Side-chain replacements in an antibody Fv modelled against a DUF960 protein

The binder covers a surface near the N terminus of a DUF960 domain-containing protein from Mycoplasmatota, where a short strand and its flanking loops adjoin a helical patch. All structures are computed rather than measured, as is every judgement that binding rises, falls or holds.

Target sequence: MMKHKCTFSRSTRYLTRGISETVPLEIQIFMWSEIDKVVVAEQVDYLQVFEFKVKENHIEIEHRQEDPAYKKVHKVKKLNDYISLDQIKVFVIDDIDHSTMLLSSEY

Starting Fv: VH: EVQLVESGGGVVQPGRSLRLSCAASGFTFSKRGMHWVRQAPGRGLEWVAVISHDGSEKHYVDSVKGRFTISRDNSKNTLYLQMNSLRAEDTAVYFCASQGQYNPYYLEYWGQGTLVTVSS VL: DIQMTQSPSSLSASVGDRVTITCRASQSVEYLLNWYQQKPGKAPNLLIFAIDLHVSGVPSRFSGSGSGTEFTLTISSLQPEDFAAYYCLQSLGYPWTFGQGTRLEIK

Predicted structure:
């Protein structure tokens, strides 16, 4: 059975209202750029997960996928408007002809 | 159900003043930067001014500096543009627009505009 | 100030055609390049932001691309409702600046 071919094509990227109301644009761009790296490596799952933990001086962003297993934790310098991200989980889902970034609460 | 409704446009002679208002509803006005954008008849869009969500920061296009003042009243969910020393080249439809709450780099909500005509 | 030069200024095309509109910045605007559609007598609507991210509800036939100082909006299969004016907007620096606009006429 042929595995779904995930491209996360730059020409068909969408995001929900929840993302636009919760996640700063620079963090959105960061998440897409991390997905691009996984796509270039041709080891990409249709579901990408980003999980945020706000710390005293930085934000930890865990990027993961299930198959093939991949996990990377990033430390990002904390800015005042990042407090809204604490304990937020973001999904990015490739649906063949488009992909969507959304809050896990919107799934 | 987001609405931005501009008012206060009209026909005035050069050198006179007008005050535009923009009534906002359907979103949290006090959390968003607000902008004025204008469009002369048959012409393109021109960004005019911005005010931050709390009113602490304001910016203007050079052609209106010293003549126009952007302001807001968060208790009334209203944006204002005071236009003094009006010139013929200020003739345009004036739109108010709201930036995104956490994405302040685009104009998300727009009103339908109010026409300002400056002529003798 | 950052000048935005948009081309063509007007364009006629048939339903089903592929249409490309170009916007050039006088200096890099990074990823802060947005595209708006304005139908006659109406307010502009945001189509695409951050070069290539779609607003919810925007048809997938619209796509953005580019980097640095040169950007394109493409309509892959023109529809009758795409008759409108199109504007790029840079939001990296104040004053924000629009391109001069492209009026798209459907034959």
């Amino acid at each position: 059975m042929m595995k779904h071919k995930c491209t996360f094509s730059r020409s068909t990227r969408y995001l929900t209202r929840g993302i636009s109301e919760t996640v700063p644009l620079e963090i959105q761009i960061f998440m897409w750029s991390e997905i691009d790296k996984v796509v270039v490596a041709e080891q990409v799952d249709y579901l990408q997960v980003f999980e945020f933990k706000v710390k005293e001086n930085h934000i930890e962003i865990e990027h993961r996928q299930e198959d093939p297993a991949y996990k990377k934790v990033h430390k990002v310098k904390k800015l005042n408007d990042y407090i809204s991200l604490d304990q937020i989980k973001v999904f990015v889902i490739d649906d063949i002809d488009h992909s969507t970034m959304l809050l896990s609460s919107e799934y | 159900e987001v609405q931005l409704v501009e008012s206060g446009g009209g026909v005035v002679q050069p050198g006179r003043s007008l005050r535009l208002s923009c009534a906002a509803s359907g979103f949290t006005f006090s959390k968003r930067g607000m902008h004025w954008v204008r469009q002369a008849p048959g012409r393109g869009l021109e960004w005019v001014a911005v005010i931050s969500h709390d009113g602490s920061e304001k910016h203007y296009v050079d052609s209106v500096k010293g003549r126009f003042t952007i302001s807001r009243d968060n208790s009334k969910n209203t944006l204002y543009l005071q236009m003094n020393s009006l010139r013929a080249e200020d003739t345009a439809v004036y739109f108010c627009a709201s930036q995104g709450q956490y994405n302040p780099y685009y104009l998300e909500y727009w009103g339908q505009g109010t026409l300002v005509t400056v002529s003798s | 100030d950052i000048q935005m030069t948009q081309s063509p200024s007007s364009l006629s095309a048939s339903v089903g055609d592929r249409v490309t509109i170009t916007c050039r910045a006088s200096q890099s605007v990074e990823y802060l390049l947005n595209w708006y559609q304005q139908k006659p007598g109406k307010a502009p609507n945001l189509l695409i932001f951050a070069i290539d991210l779609h607003v919810s509800g925007v048809p997938s036939r619209f796509s953005g691309s580019g980097s640095g100082t040169e950007f394109t909006l493409t309509i892959s299969s023109l529809q009758p409702e795409d008759f409108a004016a199109y504007y790029c907007l840079q939001s990296l620096g104040y004053p924000w600046t629009f391109g001069q606009g492209t009026r798209l006429e459907i034959k």

Binder residues are labelled HC (heavy chain) or LC (light chain) and numbered sequentially along each chain, not by an antibody scheme; unlabelled residues belong to the target. Initially, LC CDR2 and nearby framework lie along Arg10 to Leu15, while HC CDR3 covers Ser20 to Gln28. Each mutant is made from, and compared with, the best design so far, called the template.

1. The HC Y105I, LC F49M mutant looks like a large step backward in predicted binding. In the template, HC Tyr105 in CDR3 rests on Leu25, and framework LC Phe49 on Leu15 and Leu25. The mutant cannot be placed reliably. These leucines may need broad aromatic cover, although the two replacements cannot be separated.

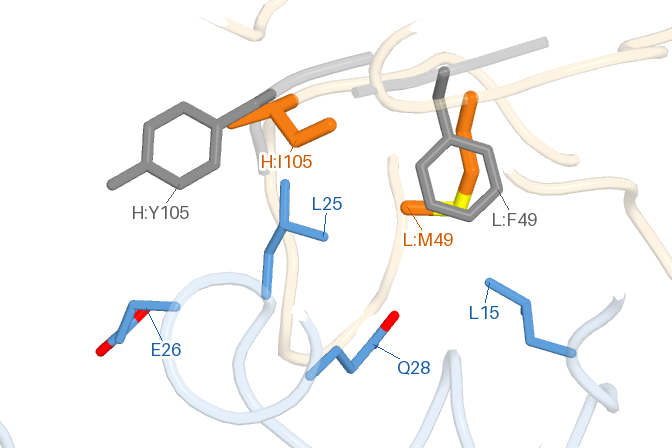
LC F49M and HC Y105I near Leu15, Leu25 and Gln28, with old side chains gray, new ones orange and target residues blue. Dashes in these pictures mark polar contacts in a single prediction; a bond that most other predictions lack is treated as absent in the text.

2. For HC N103S with LC H54K, the computed verdict is strongly destabilizing for binding. HC Asn103 in CDR3 hydrogen-bonds to Gln28 and the backbone of Ser20 and Leu25, while LC His54 in CDR2 pairs with the Arg13 backbone. No dependable complex emerges. Serine may be too short to span the asparagine's partners, but either replacement could be responsible.

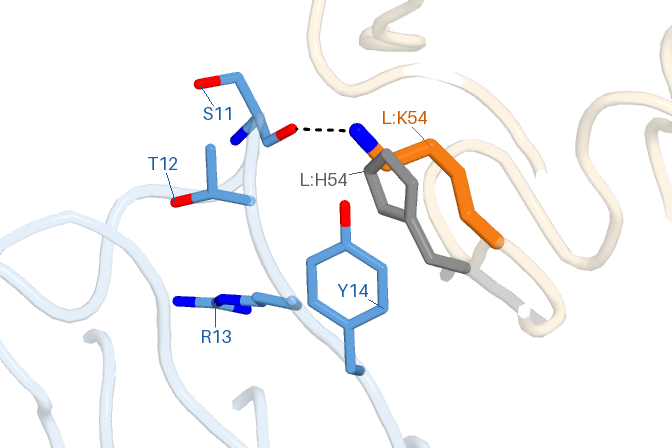
LC H54K beside Ser11, Thr12, Arg13 and Tyr14.

3. Consider LC D52Q, H54K and V55L, all in CDR2. Together they are predicted to help binding greatly, and the mutant becomes the template. LC Gln52 trades a salt bridge with Arg10 for packing, and LC Leu55 reaches Leu15, whereas valine only grazed Tyr14. LC Lys54 keeps the backbone bond to Arg13 and, like LC Ser56, gains one to Leu15; HC Tyr102 gains one to Leu25. Longer pairing along the strand plausibly explains the gain, though the credit is shared. Lysine's acceptability here casts suspicion on HC N103S in the previous mutant.

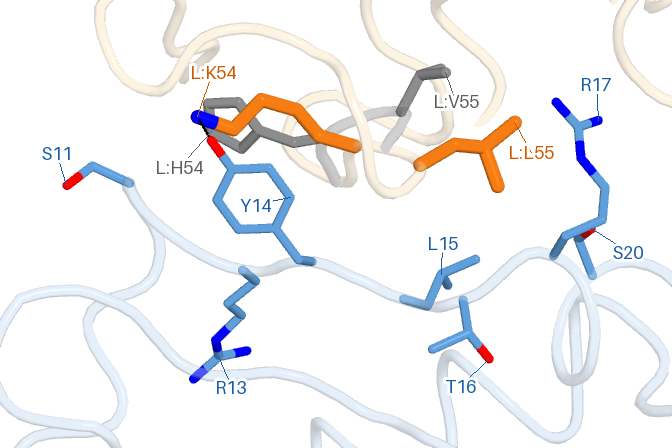
LC H54K and V55L beside Arg13, Tyr14, Leu15 and Thr16.

4. The LC Y31W, S56Y mutant looks like a step backward in modelled binding. Tryptophan in CDR1 only skims Leu25 and Ile29, against which LC Tyr31 sat closely. LC Tyr56 keeps the main-chain pairing with Leu15 but loses serine's side-chain hydrogen bond to it. LC Leu53 gains contact with Leu15, yet the bulkier rings appear to fit less well.

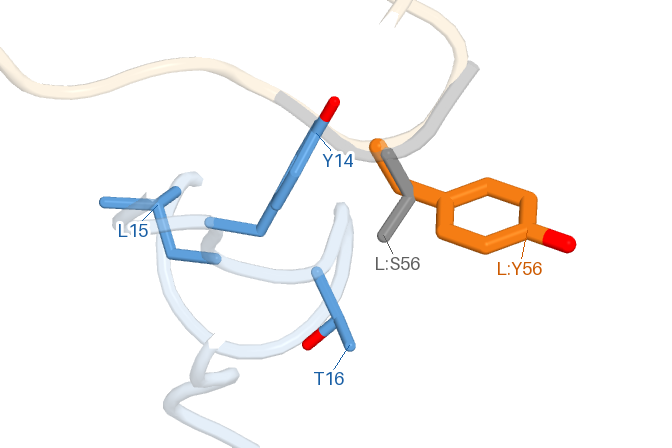
LC S56Y beside Tyr14, Leu15 and Thr16.

5. For HC Y102T with LC Q52Y and K54E, the predicted verdict is severely destabilizing for binding. The replacements remove the HC Tyr102 ring from Glu21, Thr22 and Pro24, enlarge the residue against Arg10, and reverse the charge beside Tyr14. The docking is too uncertain to show which matters.

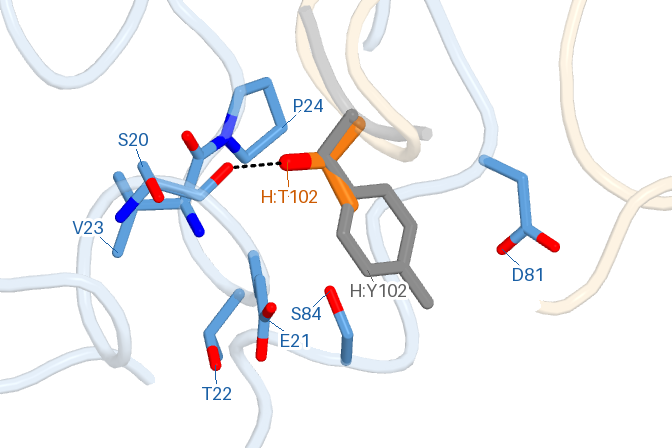
HC Y102T near Glu21, Thr22, Pro24 and Ser84.

6. Consider HC Y109E with LC L53Y and L55V. The combination is predicted to hurt binding badly. In the template, HC Tyr109 in CDR3 brushes Arg17 and Glu21, LC Leu53 lies against Arg13 and Trp32, and LC Leu55 meets Leu15. Without a trustworthy mutant structure, repulsion from Glu21, crowding at Trp32 and lost reach to Leu15 remain conjectures.

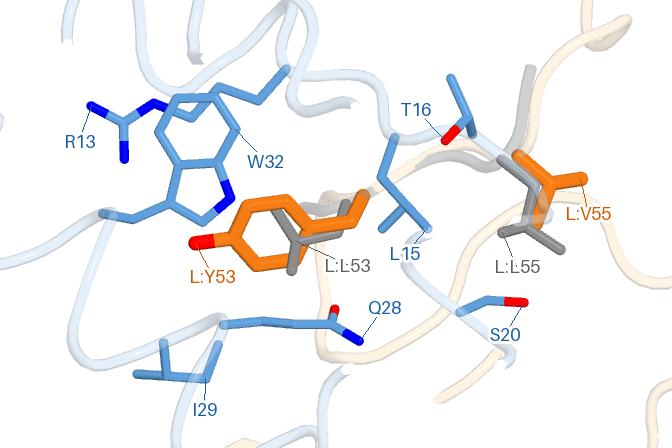
LC L53Y and L55V near Arg13, Leu15 and Trp32.

7. The LC L53D mutant looks like a major setback for predicted binding. The leucine's contacts with Arg13 and Trp32 give way to an unresolved binding mode. This lone replacement suggests that the site wants a nonpolar group: aspartate is costly to strip of water, and the nearby arginine apparently cannot compensate.

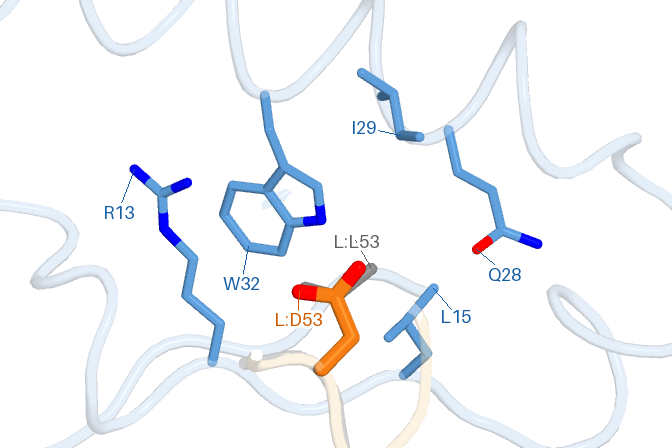
LC L53D near Arg13, Leu15 and Trp32.

8. For HC G100P, the computed verdict is stabilizing for binding, and the proline is carried forward. Glycine makes no steady contact, and proline merely brushes Ser20. Elsewhere, HC Arg32 in CDR1 gains a salt bridge with Glu21, HC Asn103 bonds to the Val23 backbone, and HC Tyr102 reaches Ser84 while losing its backbone bond to Leu25. Proline probably acts indirectly, by restricting CDR3 to a favorable shape.

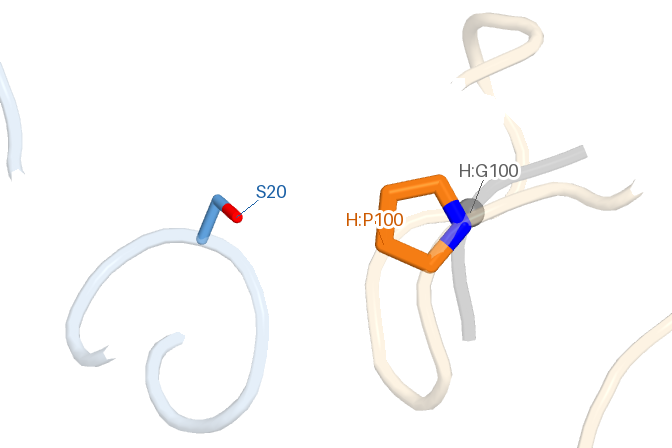
HC G100P beside Ser20.

9. Consider HC Y106F with LC L53P. The pair is predicted to weaken binding sharply. HC position 106, in CDR3, touches Ser20 lightly with either ring. LC Pro53, however, loses Trp32 and scarcely meets Arg13 and Leu15, all of which leucine contacts. HC Tyr102 also leaves Pro24. The proline is the likelier cause, though it is not isolated.

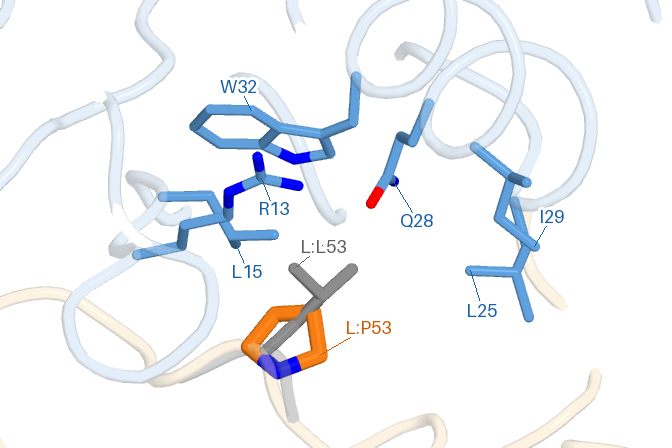
LC L53P near Arg13, Leu15 and Trp32.

10. The LC L55I mutant looks neutral for predicted binding, so leucine stays. In the current template, leucine only skirts Tyr14 to Arg17 and Ser20, while isoleucine sits more closely on Leu15 and Arg17. The closer contact brings no evident gain, suggesting that either hydrophobic isomer suffices.

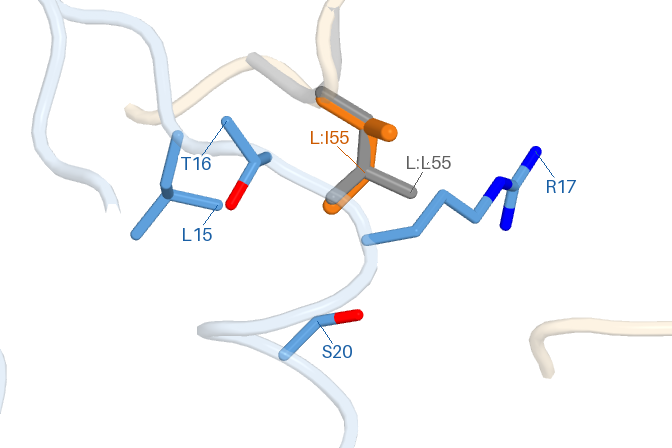
LC L55I beside Leu15, Thr16, Arg17 and Ser20.

11. For HC R32L and E108V with LC L55T, the modelled verdict is strongly destabilizing for binding. The salt bridges from HC Arg32 to Glu21 and from HC Glu108, in CDR3, to Arg17 vanish, and neither nonpolar substitute holds a contact. LC Thr55 grazes Tyr14 and Leu15, and LC Ser56 loses its side-chain bond to Leu15. Lost charge pairing is a plausible part of the cost.

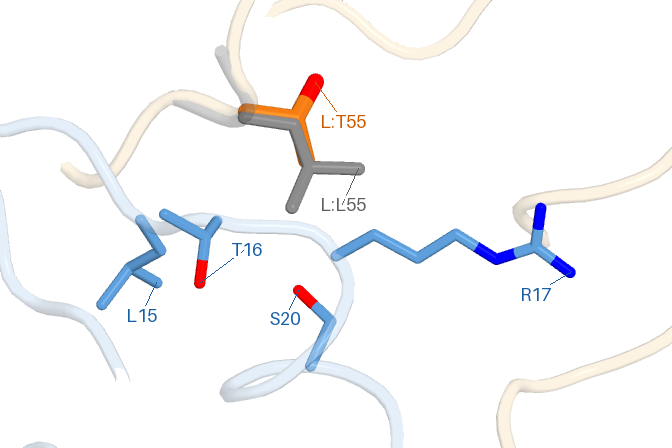
LC L55T beside Leu15, Thr16, Arg17 and Ser20.

12. Consider LC Y31L, L53Y and K54P. They are predicted to hurt binding greatly. LC Leu31 loosens from Leu25 and Ile29, while LC Tyr53 keeps leucine's partners and adds Ile29. LC Pro54, lacking an amide hydrogen, loses the backbone bond to Arg13. Contacts shift elsewhere too, with HC Asn103 no longer resting on Leu25. The added packing apparently cannot offset these losses.

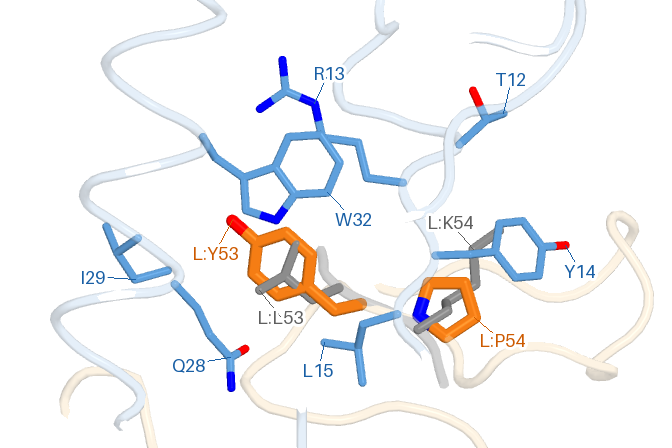
LC L53Y and K54P near Arg13, Tyr14, Leu15, Ile29 and Trp32.

13. The HC Q99Y, E108D mutant looks like an improvement in predicted binding, and both CDR3 replacements enter the template. HC position 99 makes no steady target contact before or after. HC Asp108, like glutamate, bridges to Arg17 while lying near Glu21. HC Pro100 now meets Glu21, but HC Arg32 approaches the like-charged Arg17. These contacts do not clearly explain the gain.

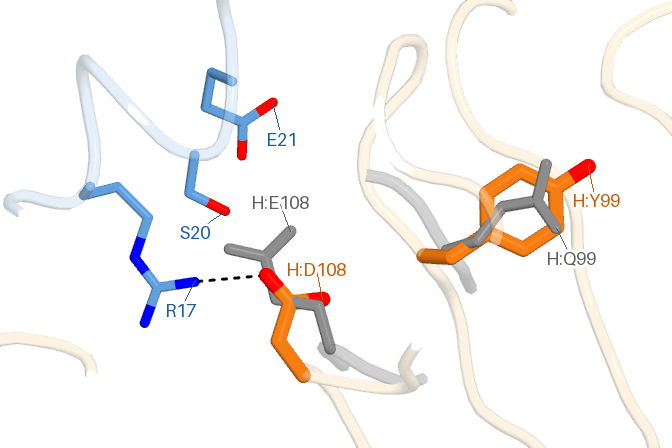
HC E108D and Q99Y near Arg17, Ser20 and Glu21.

14. For LC L53M, the computed verdict is destabilizing for binding. Methionine keeps Trp32 but loses leucine's packing against Arg13 and Leu15. Nonpolar character alone thus seems insufficient, and leucine's branched shape probably fills the site better.

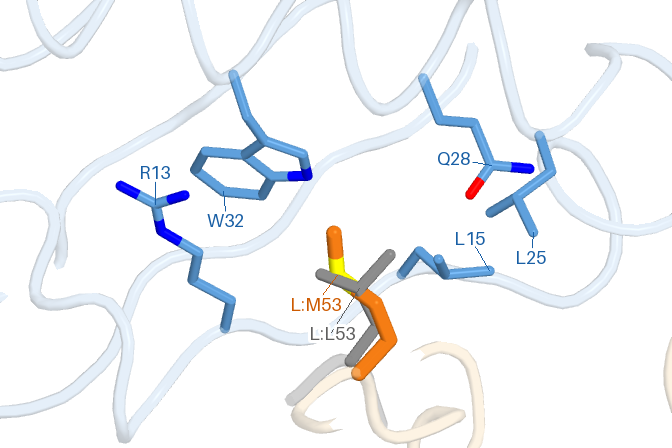
LC L53M near Arg13, Leu15 and Trp32.

15. Consider HC N103T with LC Q52F and G93S. The set is predicted to hurt binding. HC Thr103 keeps the bond to the Ser20 backbone but loses asparagine's bonds to Val23 and Leu25. LC Phe52 adds Arg13 to the Arg10 contact, and LC position 93, in CDR3, stays clear of the target. HC Pro100 leaves Glu21, and HC Tyr106 loses a hydrogen bond to Ser20. A depleted polar network is the likeliest explanation.

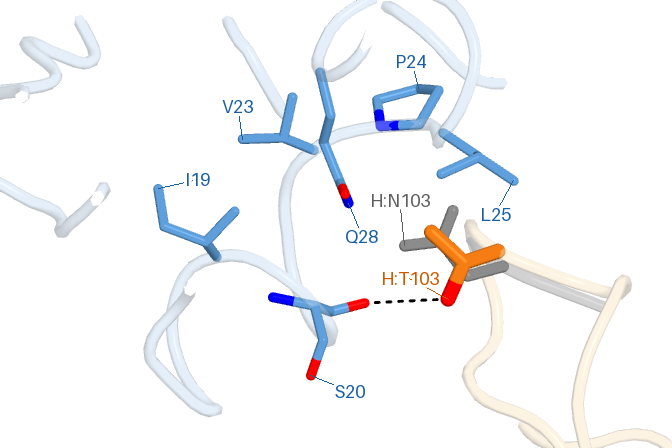
HC N103T near Ser20, Val23, Pro24 and Leu25.

The best design is mutant 13, carrying HC Q99Y, G100P and E108D and LC D52Q, H54K and V55L. It is predicted to bind far better than the starting Fv, through a confidently modelled interface.

Final Fv: VH: EVQLVESGGGVVQPGRSLRLSCAASGFTFSKRGMHWVRQAPGRGLEWVAVISHDGSEKHYVDSVKGRFTISRDNSKNTLYLQMNSLRAEDTAVYFCASYPQYNPYYLDYWGQGTLVTVSS VL: DIQMTQSPSSLSASVGDRVTITCRASQSVEYLLNWYQQKPGKAPNLLIFAIQLKLSGVPSRFSGSGSGTEFTLTISSLQPEDFAAYYCLQSLGYPWTFGQGTRLEIK

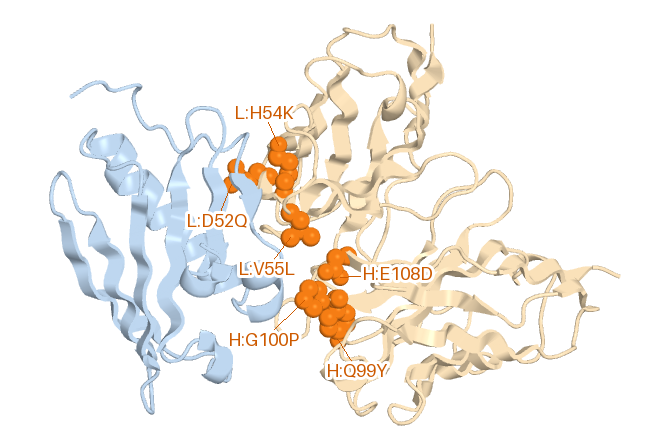
The whole final complex, with the target pale blue, the binder pale orange and side chains that differ from the start as orange spheres.

Along the target strand, the predictions favor backbone pairing with Arg13 and Leu15 through LC Lys54 and Ser56, with leucine or isoleucine at LC 55. Single replacements give the firmest support to leucine at LC 53, against Arg13, Leu15 and Trp32, and to proline at HC 100. Evidence from combined replacements favors aromatic residues at LC 31, LC 49, HC 102 and HC 105 over the patch from Thr22 to Ile29, asparagine at HC 103 to bond with its backbone, arginine at HC 32 facing Glu21, and an acid at HC 108 facing Arg17. The models argue against aspartate or methionine at LC 53 and, less directly, against proline at LC 53 or 54, bulk at LC 56, serine or threonine at HC 103, and removal of the salt bridges to Arg17 and Glu21.